Engineer: The target is a carboxymuconolactone decarboxylase family protein from Rhodoferax sediminis.

Target sequence: MSSARTHRRAACLRGTPAQLLHGVPIDRHSKLRSNQMTLTSTSDSARVYKNVPQLARIREQVLLGDVWKQPELAYRDRILVTLGVLAAGGKLDEMKVWMRRGVENGITLDELRGLVVQVTFYAGWPAGLAAGKAALELFEVEAK

Starting 64-residue minibinder: SARDLFLAARALYRAAMRRAENGEDDDDDDGMSVEDAYMLYQHYAQQYIIYLIKNNPLDDDDPV

Co-folded model of the target and the binder:
């Protein structure tokens, strides 16, 4: 409860309007999504959580409900760390999810370009290209 | 619209870049420095991308 409202305090240095958060405009207003993880979704991840409900519970209560809310790293910084780990593992679909959440929470396309470069040198060139591929849907919006 | 604002900010940034390339980036007449124009462009690009993401959800947005 109390920690949830402060995760964008650090964002004011980036010149964005103060209300970011939330990414949300719909973030805090995207309570729709927090209430609506439905077991009827046909995505592969949802099917795994339905068949391994202890994992779904741990994810909801510990990963999302605790780890992601801890104050030592800002939410956006946690996203960047997570993207680096996912890139090193070649996890394209997971990177797309967290890149979108990153953009909704103040990570810019230029910061994602920096991530691709950084990962290339610390996790290998193929990992960097995987991160770049995961970001193509975002990078190429400017061309359309 | 988010798209219109993005396109306008992009045009301002491109104009600032052209002035800088031509040695015209003294900031006292057409106003906007390259740095300021870039920040404005970055802001509105971000907002437009957020709009597009929300209108084109992933098939599986909870893999982790």
């Amino acid at each position: 409860m109390s920690s949830a409202r402060t995760h964008r305090r650090a964002a004011c240095l980036r010149g964005t309007p103060a209300q970011l958060l939330h990414g949300v405009p719909i973030d805090r207003h995207s309570k729709l999504r927090s209430n609506q993880m439905t077991l009827t979704s046909t995505s592969d991840s949802a099917r795994v959580y339905k068949n391994v409900p202890q994992l779904a519970r741990i994810r909801e209560q510990v990963l999302l409900g605790d780890v992601w809310k801890q104050p030592e790293l800002a939410y956006r910084d946690r996203i960047l760390v997570t993207l680096g780990v996912l890139a090193a593992g070649g996890k394209l679909d997971e990177m797309k999810v967290w890149m979108r959440r990153g953009v909704e929470n103040g990570i810019t396309l230029d910061e994602l370009r920096g991530l691709v470069v950084q990962v290339t040198f610390y996790a290998g060139w193929p990992a960097g290209l995987a991160a770049g591929k995961a970001a193509l849907e975002l990078f190429e919006v400017e061309a359309k | 619209s988010a798209r219109d604002l993005f396109l306008a900010a992009r045009a301002l940034y491109r104009a600032a870049m052209r002035r800088a390339e031509n040695g015209e980036d003294d900031d006292d007449d057409d106003g906007m420095s390259v740095e300021d124009a870039y920040m404005l462009y970055q802001h509105y690009a971000q907002q437009y991308i957020i709009y597009l993401i929300k209108n084109n959800p992933l098939d599986d947005d909870d893999p982790v």

Where does it sit?

Analyst: On a largely helical site. The binder's second helix covers target Val103, Leu109, Leu138 and Val141, while its acidic tail loop runs past target Arg59, Val97 and Arg101. All structures and binding outcomes here are computed, not measured.

Engineer: Taking the starting binder as the reference, what does P63A do?

Analyst: Predicted binding is unchanged. The tail's Pro63 packs against target Glu94 and Val97. In a shifted pose, alanine meets target Trp98 and makes a backbone hydrogen bond to Arg59, apparently an even trade.

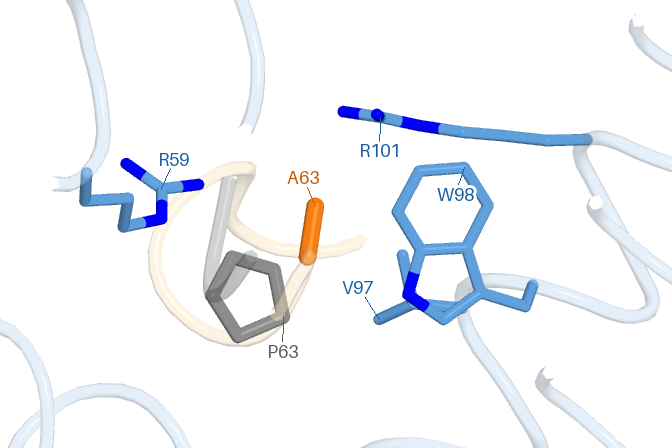
P63A near target Arg59, Val97 and Trp98, with the old side chain gray, the new one orange and target residues blue. Each close-up shows one of several predicted models, with close polar atoms joined by dashes; only those that persist from model to model count as bonds in the text.

Engineer: And Q42Y, in the second helix?

Analyst: It reduces predicted binding. Gln42 only grazes target Thr108 and Asp110. The mutant has no reliable pose, so its contacts cannot explain the loss, though the ring may be too bulky.

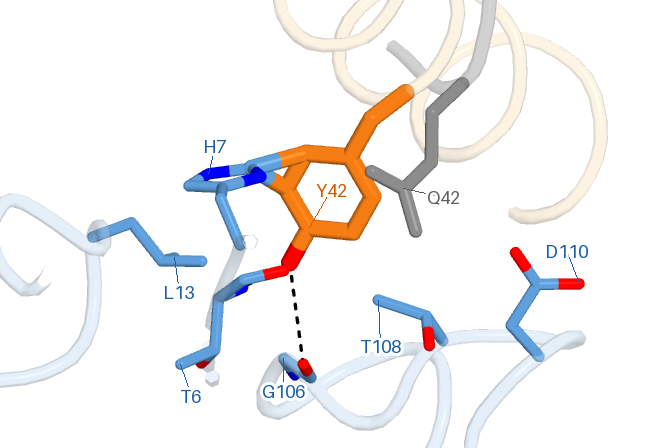
Q42Y with target Thr108 and Asp110.

Engineer: What about D62Q?

Analyst: Predicted binding stays level. Asp62 forms salt bridges with target Arg59 and Arg101. Neutral glutamine loses both, but the pose moves and its backbone hydrogen-bonds to target Ser45 and Tyr49, which may compensate.

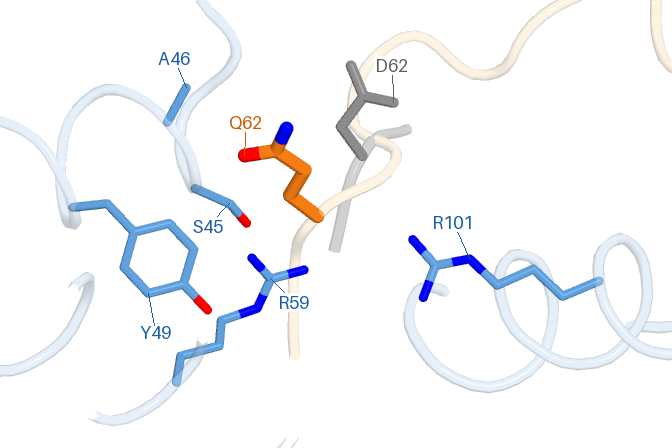
D62Q with target Ser45, Tyr49, Arg59 and Arg101.

Engineer: How does I53L+D61W fare?

Analyst: Predicted binding is reduced. Helical Ile53 rests on target Arg100, Val103 and Leu138, while the tail's Asp61 pairs with target Arg33. Altered packing or lost charge could be responsible, but no dependable pose emerges to tell us.

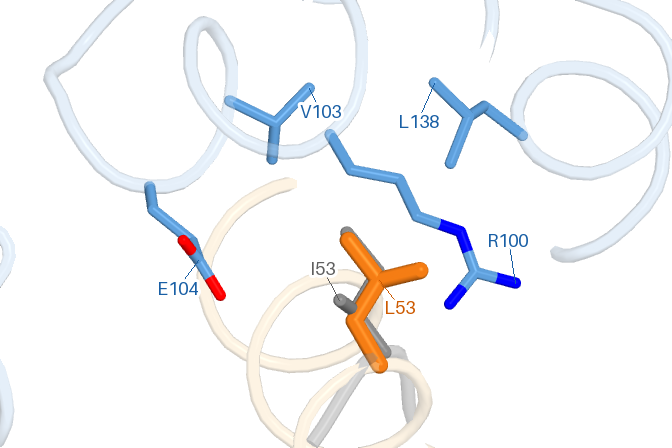
I53L, overlaid on the reference pose, with target Arg100, Val103 and Leu138.

Engineer: And I49L+P63T?

Analyst: This pair improves predicted binding and becomes the reference. Leu49 keeps isoleucine's contacts with target Val103, Leu109 and Val141 and adds Leu138. Thr63 retains proline's packing while hydrogen-bonding to target Glu94 and, through its backbone, Tyr49. Either substitution could account for the gain.

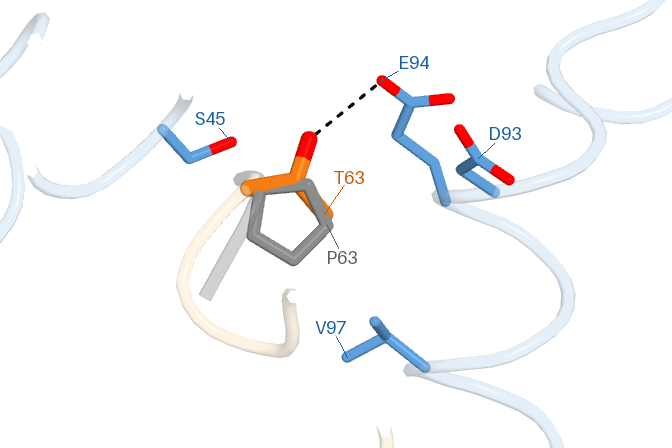
P63T with target Glu94 and Val97.

Engineer: What happens with D60Q?

Analyst: Predicted binding is unchanged. Asp60 hydrogen-bonds to target Ser43 and Ser45, whereas glutamine merely brushes that region in a shifted pose. Those bonds seem dispensable.

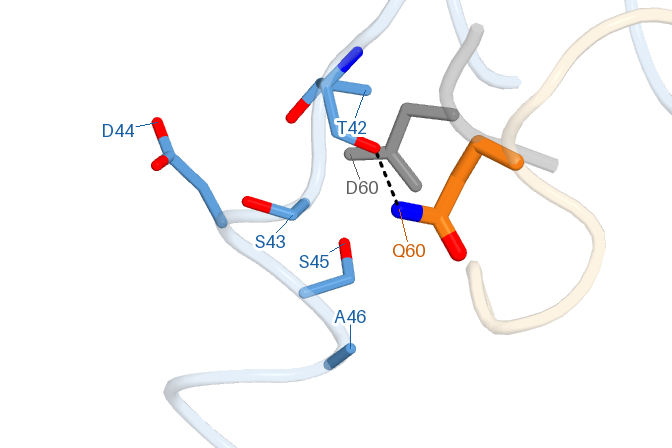
D60Q with target Ser43, Asp44 and Ser45.

Engineer: What of Y38R+Q46L, both in the second helix?

Analyst: Predicted binding is sharply reduced, with no trustworthy pose. Tyr38 hydrogen-bonds to target Asp110, and Gln46 to the backbone of target Val103 and Ile107. Leucine's side chain cannot make such bonds, a plausible cause, although Y38R may contribute too.

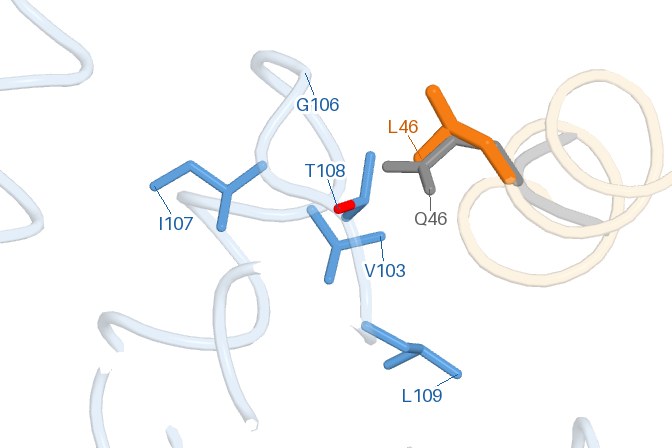
Q46L, overlaid on the reference pose, with target Val103, Ile107 and Thr108.

Engineer: And L52E+P57E?

Analyst: The mutant has reduced predicted binding and an uncertain pose. Leu52 lies against target Val141, while the loop's Pro57 has no lasting contact. A charge beside valine may be costly, as may freeing the loop from proline's constraint.

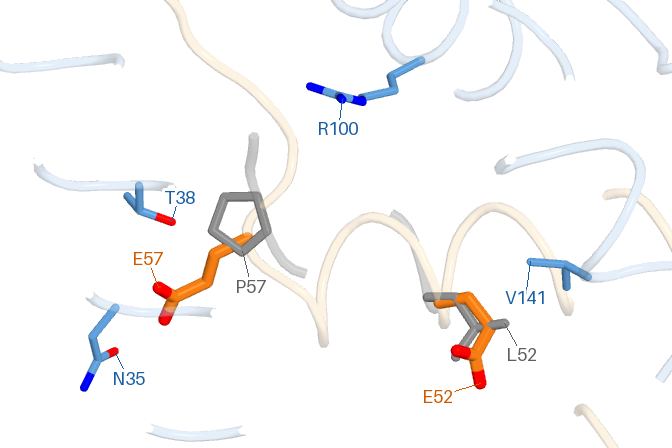
L52E+P57E with target Arg100 and Val141.

Engineer: What does L49P give?

Analyst: A large reduction in predicted binding, and no credible pose. Leu49 sits amid target Val103, Leu109, Leu138 and Val141. Proline probably both underfills that patch and distorts the binder's helix.

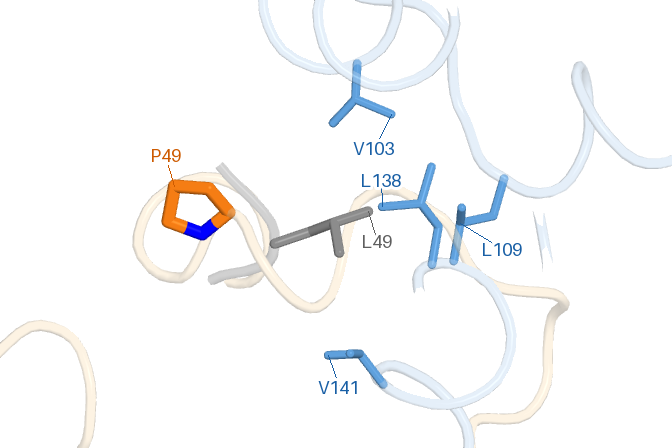
L49P, overlaid on the reference pose, with target Val103, Leu109, Leu138 and Val141.

Engineer: How about F6Y+L49I?

Analyst: Predicted binding holds steady. In the first helix, Phe6 skims target Glu142, whereas tyrosine packs against Ala143. Ile49 keeps target Leu109 and Val141 but loses Val103 and Leu138. The effects may cancel, or both may be small.

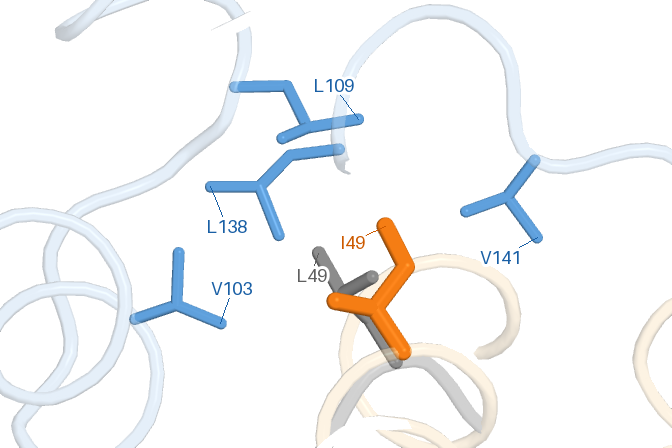
L49I with target Val103, Leu109, Leu138 and Val141.

Engineer: And K54H, near the end of the second helix?

Analyst: It leaves predicted binding unchanged. Lysine hardly reaches target Glu104, while histidine hydrogen-bonds to it. However, the pose shifts and binder Ile50 leaves target Val103, perhaps offsetting the new bond.

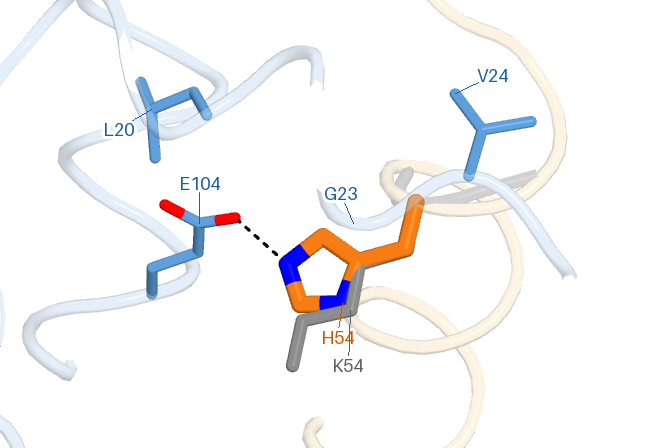
K54H with target Glu104.

Engineer: What about A45L, in the same helix?

Analyst: Predicted binding is greatly improved, and this mutant becomes the reference. Alanine has no consistent target contact, but leucine reaches target Glu142. It probably fills empty space beside the hydrophobic patch, using the nonpolar part of the glutamate as a packing surface.

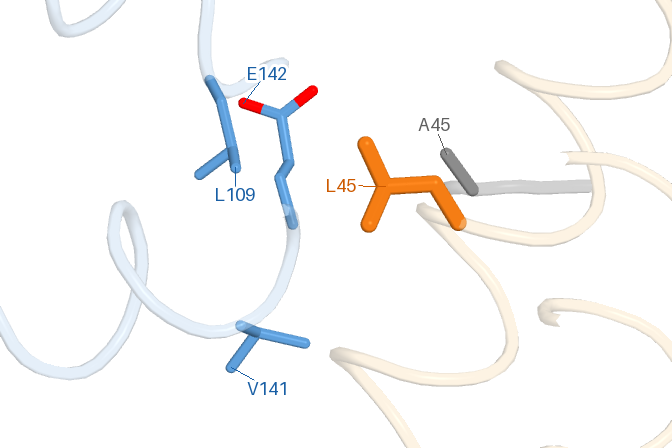
A45L with target Leu109, Val141 and Glu142.

Engineer: How does L52Q+K54A compare?

Analyst: Predicted binding is unchanged. Glutamine packs against target Val141 as leucine does, and alanine gives up only a glancing contact with target Glu104. Position 52 seems to tolerate an uncharged polar side chain.

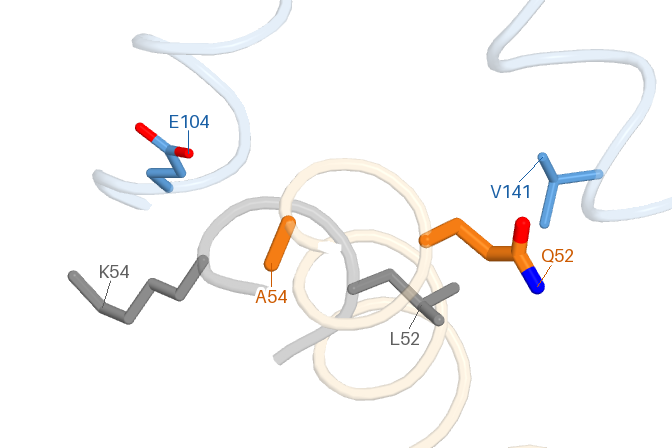
L52Q+K54A with target Glu104 and Val141.

Engineer: And L58I+D61E, in the tail?

Analyst: Predicted binding stays about the same, although the pose moves. Ile58 keeps leucine's contacts with target Lys96, Val97 and Arg100, and Glu61 preserves the backbone hydrogen bond to target Arg101. Both substitutions conserve the chemistry.

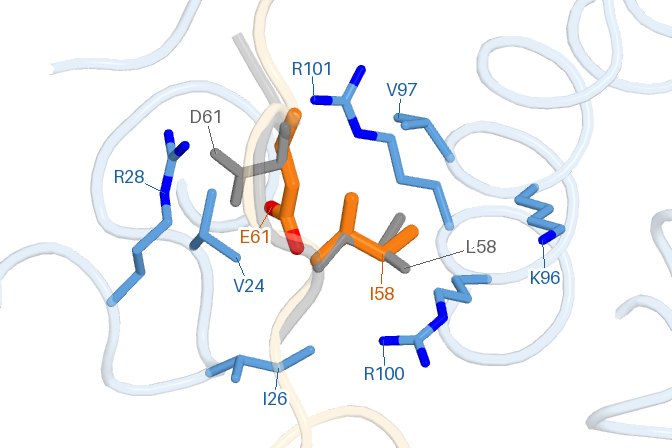
L58I+D61E with target Lys96, Val97, Arg100 and Arg101.

Engineer: What comes of L52F+L58R?

Analyst: Predicted binding is improved, making this the reference. Phenylalanine extends position 52's reach from target Val141 to Leu138 as well. Arg58 loses target Val97 but still packs against Lys96 and Arg100, and forms a salt bridge with Asp93 despite Lys96's nearby positive charge. Broader packing, the charge pair or both may help.

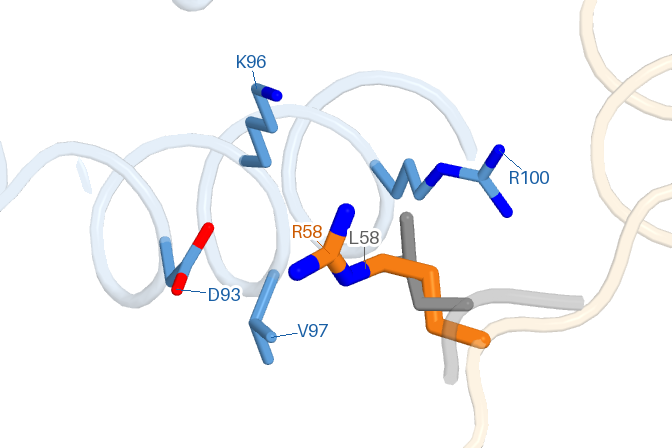
L58R with target Asp93, Lys96, Val97 and Arg100.

Engineer: And N56D+D60G, both in the tail?

Analyst: Predicted binding is reduced. Asp56 keeps asparagine's backbone hydrogen bond to target Arg100 and adds a salt bridge there, but lies near the like-charged target Glu137. Gly60 removes a charge near target Asp93, yet binder Arg58 loses its bridge to that residue. Repulsion or a looser tail may outweigh the gains.

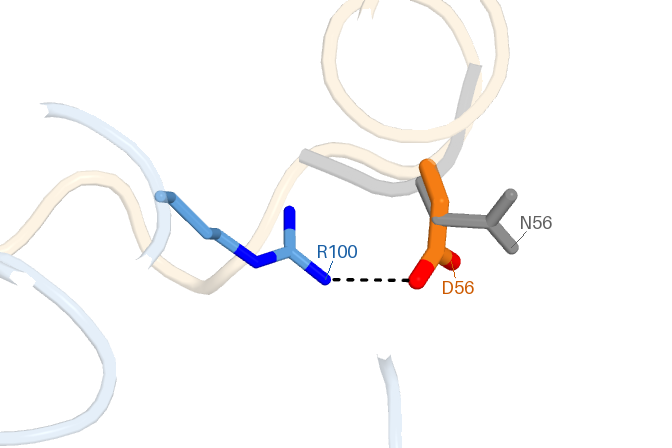
N56D with target Arg100.

Engineer: What does Y48H+K54R do?

Analyst: It leaves predicted binding unchanged. Histidine's ring rests on target Val141 as tyrosine's does. Arg54 just brushes target Glu104, where lysine has no stable contact, and seems to add little.

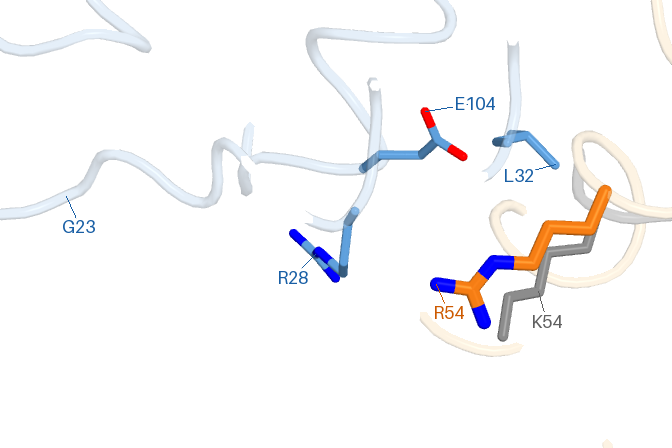
K54R with target Glu104.

Engineer: Which design is best overall?

Analyst: The one carrying A45L+I49L+L52F+L58R+P63T. Its predicted binding is greatly improved over the start, and its modelled interface is confident.

Final sequence: SARDLFLAARALYRAAMRRAENGEDDDDDDGMSVEDAYMLYQHYLQQYLIYFIKNNPRDDDDTV

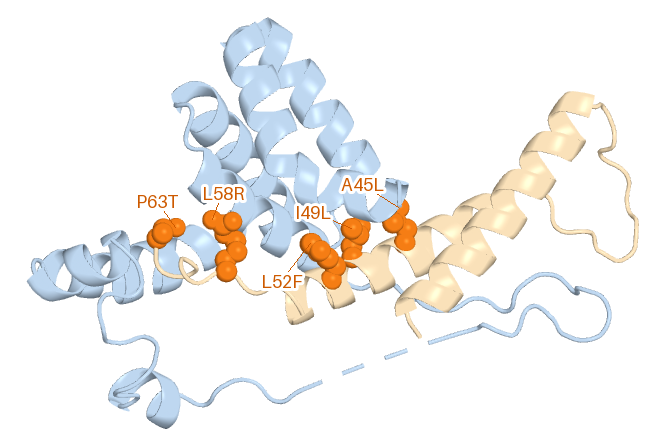
The final complex, with the target pale blue, the binder pale orange and side chains that differ from the start as orange spheres.

Engineer: So what does this target want from a binder?

Analyst: The predictions favor a continuous hydrophobic helix face over target Val103, Leu109, Leu138 and Val141. Leucine at binder position 45, against target Leu109 and Glu142 in the final model, has the clearest support. Alongside it they favor leucine or isoleucine at 49, isoleucine at 53, and rings at 48 and 52. Binder Tyr38 and Gln46 supply flanking hydrogen bonds and appear worth keeping.

In the tail, the favored design has Arg58 facing target Asp93 and threonine at 63, though each arrives with another substitution. Several other tail changes, and those at helical position 54, make little difference.

The predictions disfavor proline at binder position 49 and tyrosine at 42. Acidic residues at 52 or 56 also merit caution, though that evidence comes only from double mutants.